# Nanobody variants against a GP-PDE domain-containing protein

The target is a GP-PDE domain-containing protein, possibly one domain of it: MENELLPNGTIVLLDGGNKKLMIYGRRQLLVDDEQSSDEEETTMYDYLGVPYPEGYINPEYTYVFNHSDIVEVIFKGFLNEEEKEFQSILKQA

The starting nanobody, numbered sequentially rather than by an antibody scheme: QLQLVESGGGLVQAGGSMRLSCAASRNADNWIHGWHRQAPGKQRELVAKIKFGRTDYADSVKGRFTISRDNTKNTVYLQMNSLKVEDTAVYYCAASPTPFDDPYWGQGTQVTVSS

Modelled complex:
Amino acid sequence: MENELLPNGTIVLLDGGNKKLMIYGRRQLLVDDEQSSDEEETTMYDYLGVPYPEGYINPEYTYVFNHSDIVEVIFKGFLNEEEKEFQSILKQA
Amino acid sequence: QLQLVESGGGLVQAGGSMRLSCAASRNADNWIHGWHRQAPGKQRELVAKIKFGRTDYADSVKGRFTISRDNTKNTVYLQMNSLKVEDTAVYYCAASPTPFDDPYWGQGTQVTVSS
């Protein structure tokens, strides 16, 4: 069975850091604009985070990471039927 | 839990080029990576940083230095061109998950530019 992603609003600590992050988005696609050949590469990350308690400041202070980067879930975000339905959409992405 | 090891420093004549390498002990592709330097009697200063394709440089090195990374080798580079005597310093690589986290530091590598 596939693992479900954490809901938005979840507060985490990442491996290697002490700064709390709040999950702000899921399934983030980034384009690596560093090219060594004719091909562009894109990377999908499980999460987009913002600093906690600051919240969203601007795009420079947003951070991507995968579930495997999380070493602690301090607070799990709100989970209801809308979130469960959206999880089904995320599994298909 | 991250170890950083610098290499590539040494003696170079003014006007020359040198590439520093910073090898990370594990994947840190989504981290912020940077190079700092400390000249004798001066404070450590940021030289360059990289976060996914976005780079920033100190004014004193713009156009001469380039930070880049090779994610397949967990390595960040600093290409230094048109070197000046005032670029002489110990160069340190740094990495952190966010700018709010204390960085992990390498041990430093000496760069000496002679006239």

All structures here are computed, as are the binding outcomes drawn from them; nothing is measured.

## The CDR3 and CDR1 contacts

The first candidate carries F100I in CDR3, where Phe100 rests against the target's Lys19, Pro51 and Tyr61. Its predicted effect on binding, relative to the start, is to reduce it. No reliable complex emerges, but isoleucine may cover this patch less well than a flat ring.

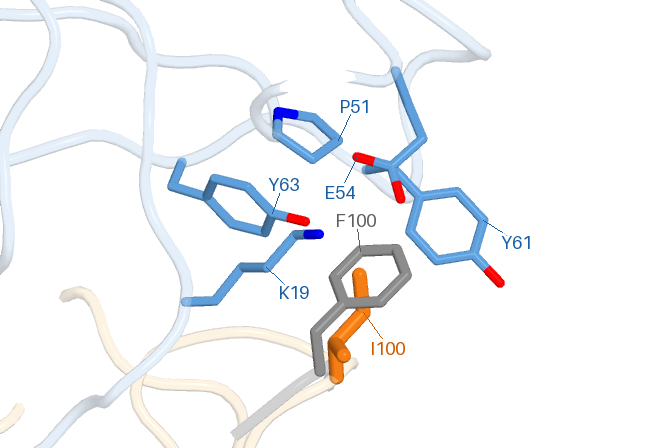
F100I near target Lys19, Pro51 and Tyr61, with the old side chain gray, the new one orange and target residues blue. In every panel, a dashed line is a polar contact in that particular model; some don't hold up in repeat predictions, and the text doesn't count them.

Next, N30Y comes with T98L. Asn30 in CDR1 touches target Tyr45 and Val64 and hydrogen-bonds to Asp69 and the Val64 backbone; Thr98 in CDR3 meets target Leu21 and Tyr63. From what the model says, the pair likely diminishes binding greatly. The binder's placement is uncertain, and either larger side chain could be crowding its site.

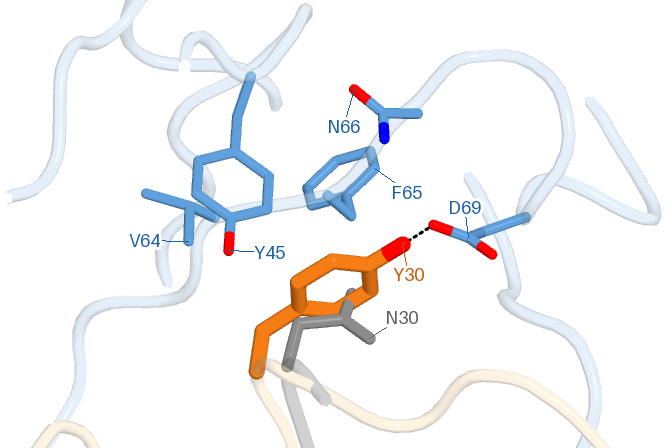
N30Y beside target Tyr45, Val64 and Asp69.

N30D alone turns that hydrogen-bonding amide into a carboxylate. This makes the nanobody a worse binder in prediction. Although the geometry is unresolved, aspartate lacks asparagine's side-chain donor and may repel target Asp69.

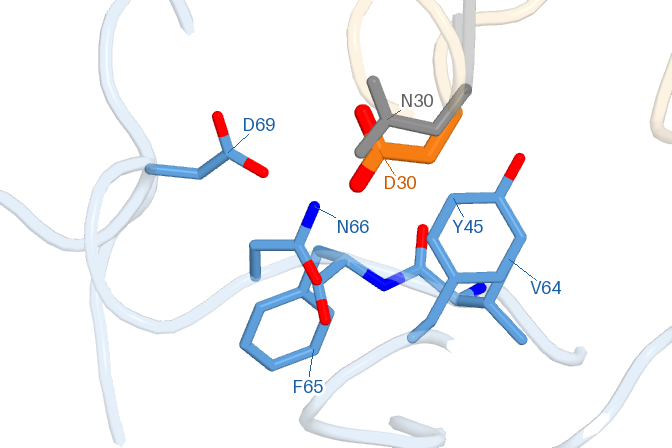
N30D with target Tyr45, Val64 and Asp69.

P97S replaces the CDR3 proline lying against target Gly16 and Gly17. What it does to computed binding is weaken it. With no dependable structure, lost nonpolar contact and a looser loop are both possible reasons.

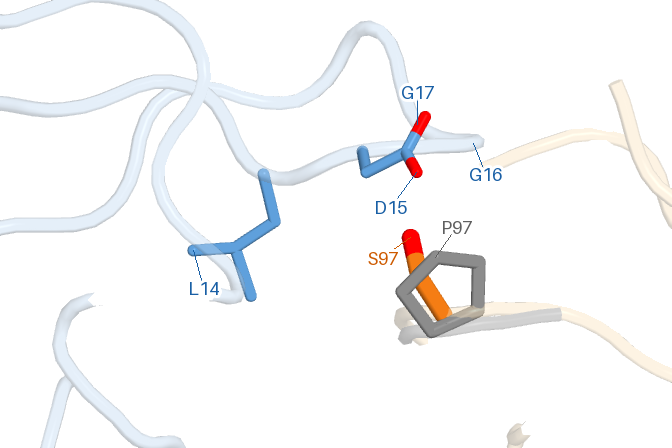
P97S beside target Leu14 through Gly17.

R26S, K49D and F100Y arrive together. Arg26 in CDR1 forms a salt bridge with target Asp15, Lys49 in CDR2 grazes target Glu60, and Phe100 covers the patch around target Pro51. The model suggests that the trio likely diminishes binding. It offers no trustworthy arrangement; losing positive charge near acidic residues could matter, but no mutation is isolated.

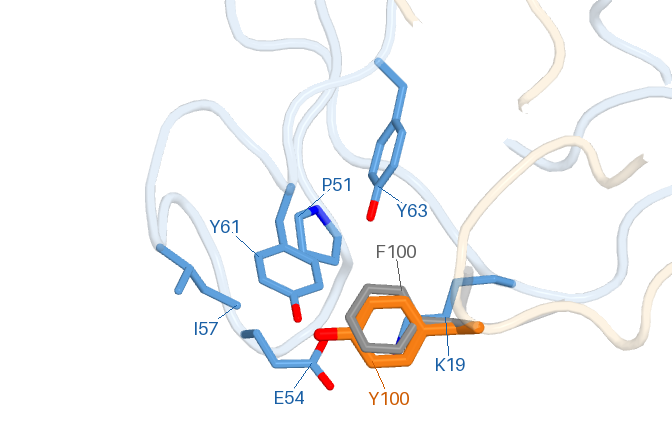
F100Y among target Lys19, Pro51, Glu54 and Tyr61.

P97Y, T98V and P99F rewrite the stretch that touches the target's Gly16, Gly17, Leu21, Tyr61 and Tyr63. They are predicted to make the nanobody bind worse. The complex is too uncertain to show why, and the start remains the best design so far.

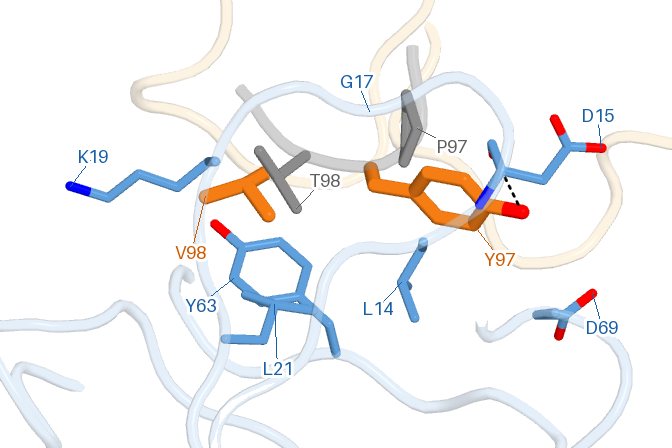
P97Y and T98V near target Leu14, Gly17, Leu21 and Tyr63.

## Around the target's Pro51, Tyr61 and Val64

The next candidate combines F52L and F100W. Phe52 in CDR2 contacts target Leu30, Tyr45 and Val64, while Phe100 meets target Lys19, Pro51 and Tyr61. The predicted effect on binding is a large improvement, and both mutations are carried forward. Leu52 keeps only Val64, Trp100 adds target Tyr63, and the binder's Pro99 loses Tyr61. The broader ring may fill its patch better, though either mutation could be responsible.

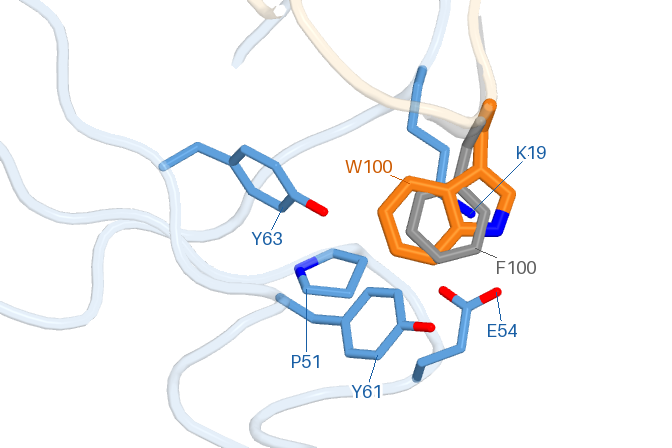
F100W among target Lys19, Pro51, Tyr61 and Tyr63.

On that background come S96A, P97V and W100Y. Ser96 has no steady partner, Pro97 now touches only target Gly16, and Trp100 sits as just described. According to the model, the set likely enhances binding, so it becomes the best design so far. Ala96 still has no steady partner, Val97 reaches target Leu14, Gly16 and Gly17, and Tyr100 trades target Tyr63 for Glu54. The binder's Tyr104 gains a hydrogen bond to the Gly16 backbone, while Thr98 loses target Leu21. Valine's wider nonpolar contact plausibly helps, but its share is unknown.

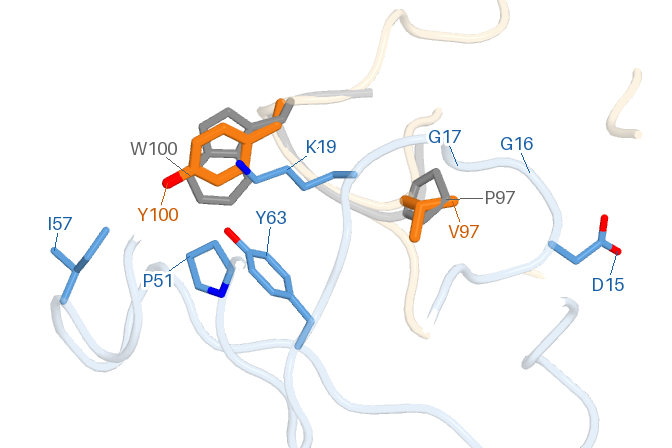
W100Y and P97V with target Gly16, Gly17, Lys19 and Pro51.

Y100N removes the ring that spans target Lys19, Pro51, Glu54 and Tyr61. It makes the modelled nanobody bind worse. Asn100 retains only Lys19, which, together with F100I, suggests that this patch suits a broad aromatic side chain.

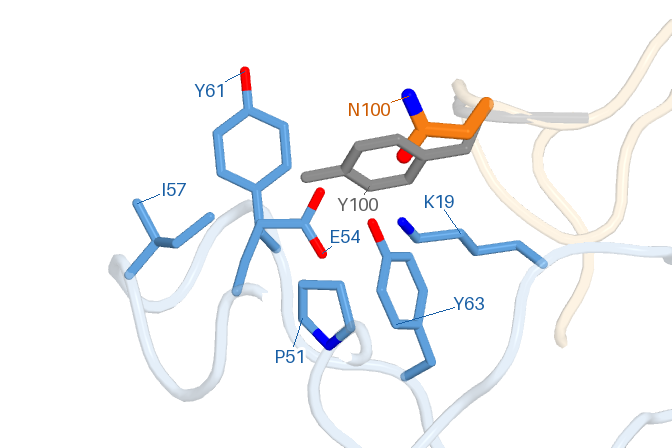
Y100N near target Lys19, Pro51, Glu54 and Tyr61.

P99K replaces a proline resting on target Tyr63. Relative to the best design so far, its expected effect is to improve binding, and it is kept. Lys99 forms a salt bridge with target Glu60, lies along Tyr61 and hydrogen-bonds through its own backbone to Tyr63; Thr98 also regains target Leu21. Lysine supplies both a positive charge and a backbone NH that proline lacks, which may explain the gain.

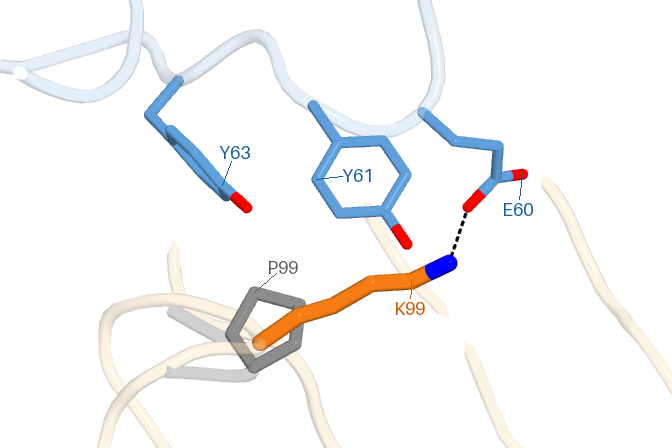
P99K beside target Glu60, Tyr61 and Tyr63.

## Around the target's Leu21, Tyr63 and Val64

V97T and T98V swap two neighbors: Val97, against target Leu14, Gly16 and Gly17, and Thr98, against target Leu21 and Tyr63. By the model's account, the swap likely diminishes binding sharply. No clear binding mode remains. Since the two residues are similar in shape, the position of the hydroxyl probably matters.

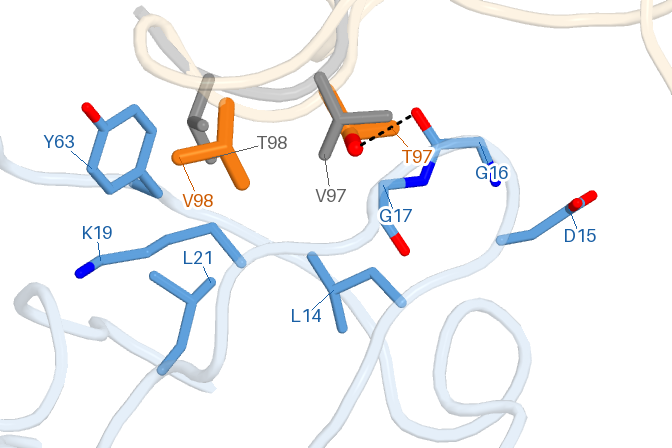
V97T and T98V near target Leu14, Gly16, Leu21 and Tyr63.

T98V alone exchanges hydroxyl for methyl beside target Leu21 and Tyr63. It is computed to make the nanobody bind worse. Val98 keeps both partners and adds target Lys19. Elsewhere, the binder's Lys49 pairs with target Glu60 and Lys99 hydrogen-bonds to target Tyr61, but Tyr100 loses target Glu54. These contacts do not clearly explain the decline. The steeper drop for the swap suggests that V97T carries its own cost.

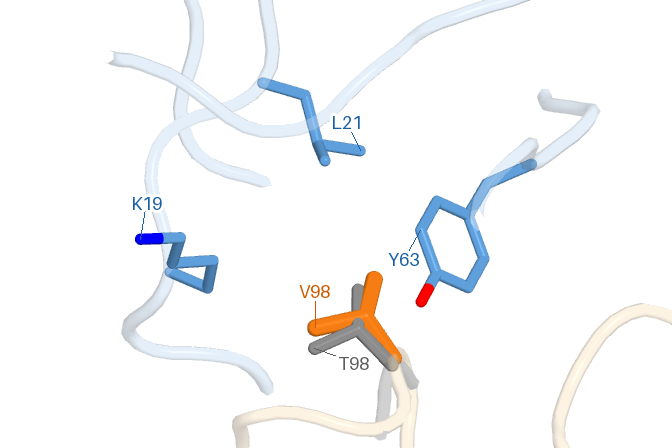
T98V with target Lys19, Leu21 and Tyr63.

L52N puts a polar amide where Leu52 touches target Val64. What it does to predicted binding is essentially nothing, so leucine stays. Asn52 only brushes Val64, while the binder's Lys49 gains a salt bridge to target Glu60. Either the leucine contact matters little or the new pairing offsets its loss.

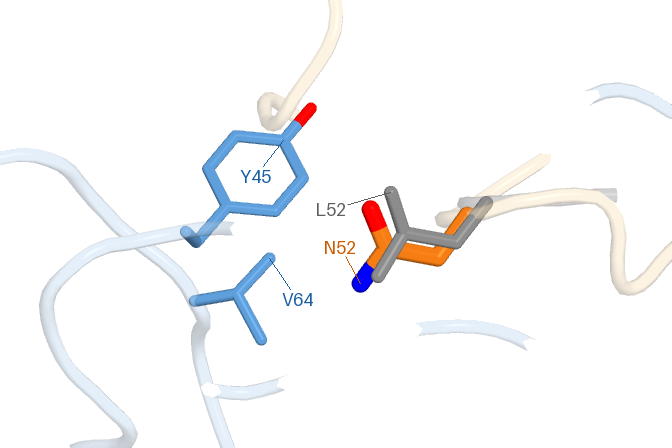
L52N beside target Tyr45 and Val64.

L52W and T98M enlarge the residues facing target Val64 and the Leu21 and Tyr63 pair, respectively. The model indicates that they likely diminish binding by a wide margin. Trp52 adds target Leu30 and Met98 adds target Lys19 and Pro51, while the binder's Lys49, Lys99 and Tyr100 change contacts as with T98V. Methionine may intrude on Tyr100's patch, though tryptophan could also be responsible. More contact need not mean a better fit.

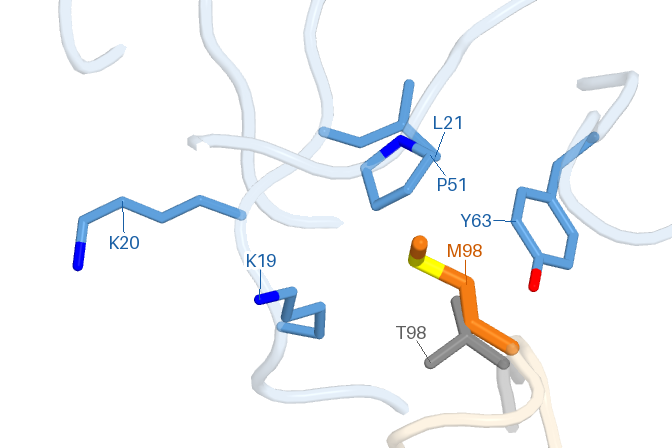
T98M among target Lys19, Leu21, Pro51 and Tyr63.

## The target's Asp15 to Lys19 loop

D56H and V97Q alter a CDR2 residue with no steady partner and the valine against target Leu14, Gly16 and Gly17. Together they are expected to make the nanobody bind worse. His56 remains unengaged. Gln97 keeps Leu14 and hydrogen-bonds to the target's Asp15 backbone but leaves both glycines, and the binder's Tyr104 no longer rests on Gly16. The new bond probably fails to repay the lost close fit.

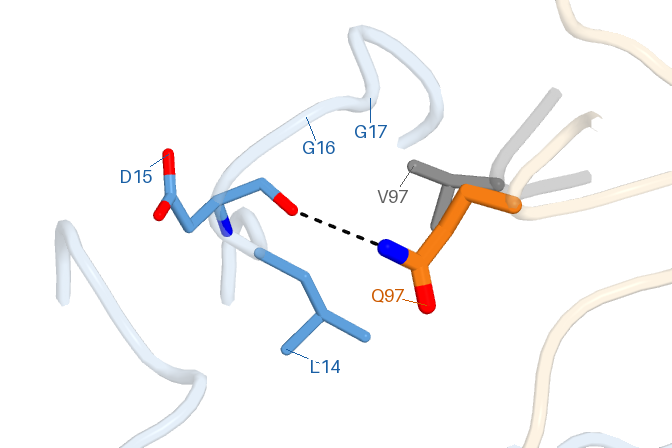
V97Q beside target Leu14, Asp15, Gly16 and Gly17.

D101W replaces a CDR3 aspartate that touches target Gly17 and hydrogen-bonds to the backbone of Asn18 and Lys19. Its modelled effect on binding is a large reduction. The nanobody cannot be placed reliably, presumably because a bulky indole cannot accept those hydrogen bonds as a small carboxylate does.

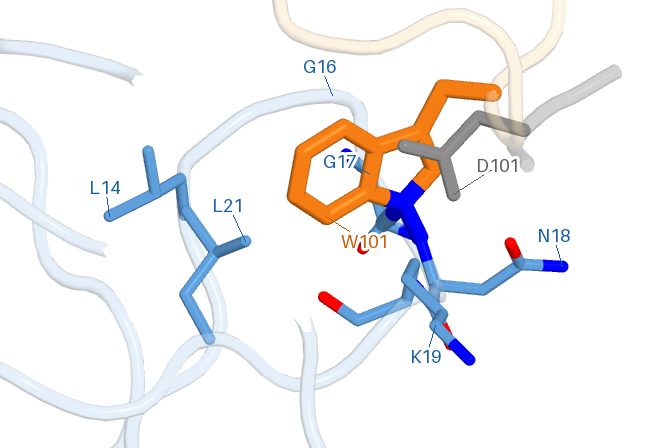
D101W near target Gly17, Asn18 and Lys19.

## CDR2 near the target's Glu60

K51R changes a lysine that hydrogen-bonds to the backbone of target Glu60 and Thr62 and leans on Tyr63. From what the model says, it likely has no real effect on binding, and lysine stays. Arg51 loses the Glu60 bond but keeps the rest, so either long, positive side chain seems to serve.

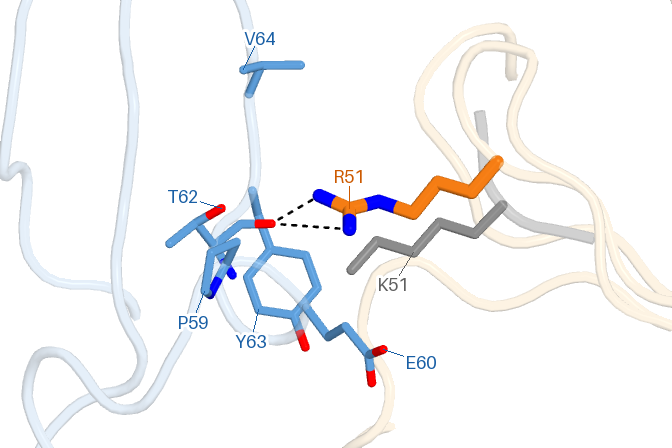
K51R with target Glu60, Thr62 and Tyr63.

R54F replaces a CDR2 arginine with no steady target contact. The nanobody is predicted to bind about the same, and the mutation is not kept. Phe54 finds no lasting partner either, which probably explains the indifference.

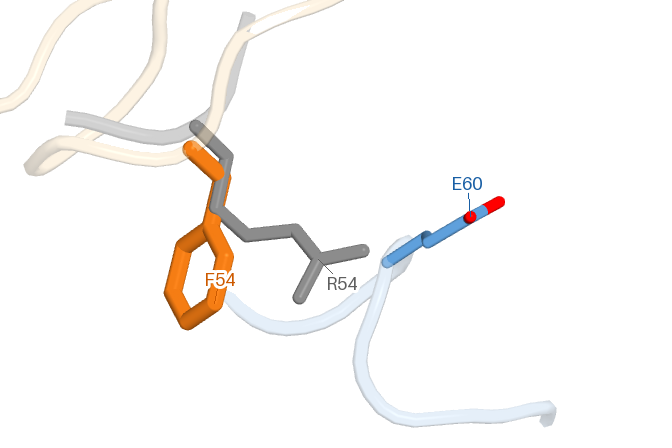
R54F with target Glu60.

## What this target wants from a binder

The best design overall is the P99K candidate, which differs from the start by F52L, S96A, P97V, P99K and F100Y. Its interface is modelled with confidence, and its predicted binding is far better than the start's.

Its sequence: QLQLVESGGGLVQAGGSMRLSCAASRNADNWIHGWHRQAPGKQRELVAKIKLGRTDYADSVKGRFTISRDNTKNTVYLQMNSLKVEDTAVYYCAAAVTKYDDPYWGQGTQVTVSS

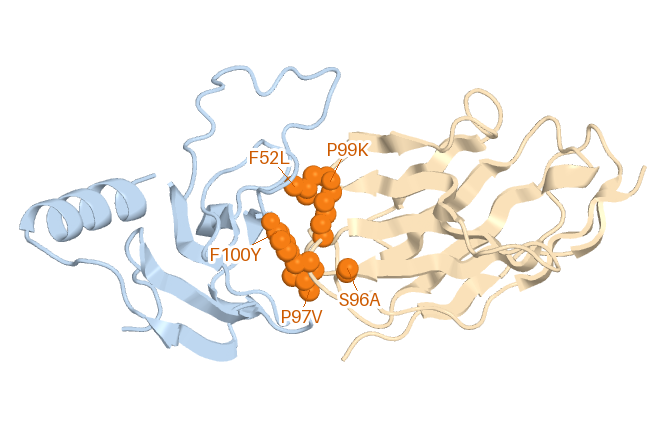
The whole final complex, with the target pale blue, the binder pale orange and side chains that differ from the start as orange spheres.

The predictions favor an interface built around CDR3. They prefer a compact nonpolar residue such as valine at 97 against the target's glycine pair, and threonine at 98 beside target Leu21 and Tyr63. They also favor lysine at 99 for target Glu60, an aromatic ring at 100 over target Lys19, Pro51 and Tyr61, and aspartate at 101 for the target's loop backbone.

Outside CDR3, they favor keeping Asn30 against target Val64 and accept lysine or arginine at 51. The binder's Arg26 pairs with target Asp15 and Asp69 in the final model, though it is never varied alone. Position 52 tolerates leucine or asparagine, and 54 arginine or phenylalanine.

The predictions disfavor aspartate at 30, isoleucine or asparagine at 100, and bulk at 101. Every candidate that puts a polar residue at 97 or replaces Thr98 also fares worse in the model, although most carry other mutations too.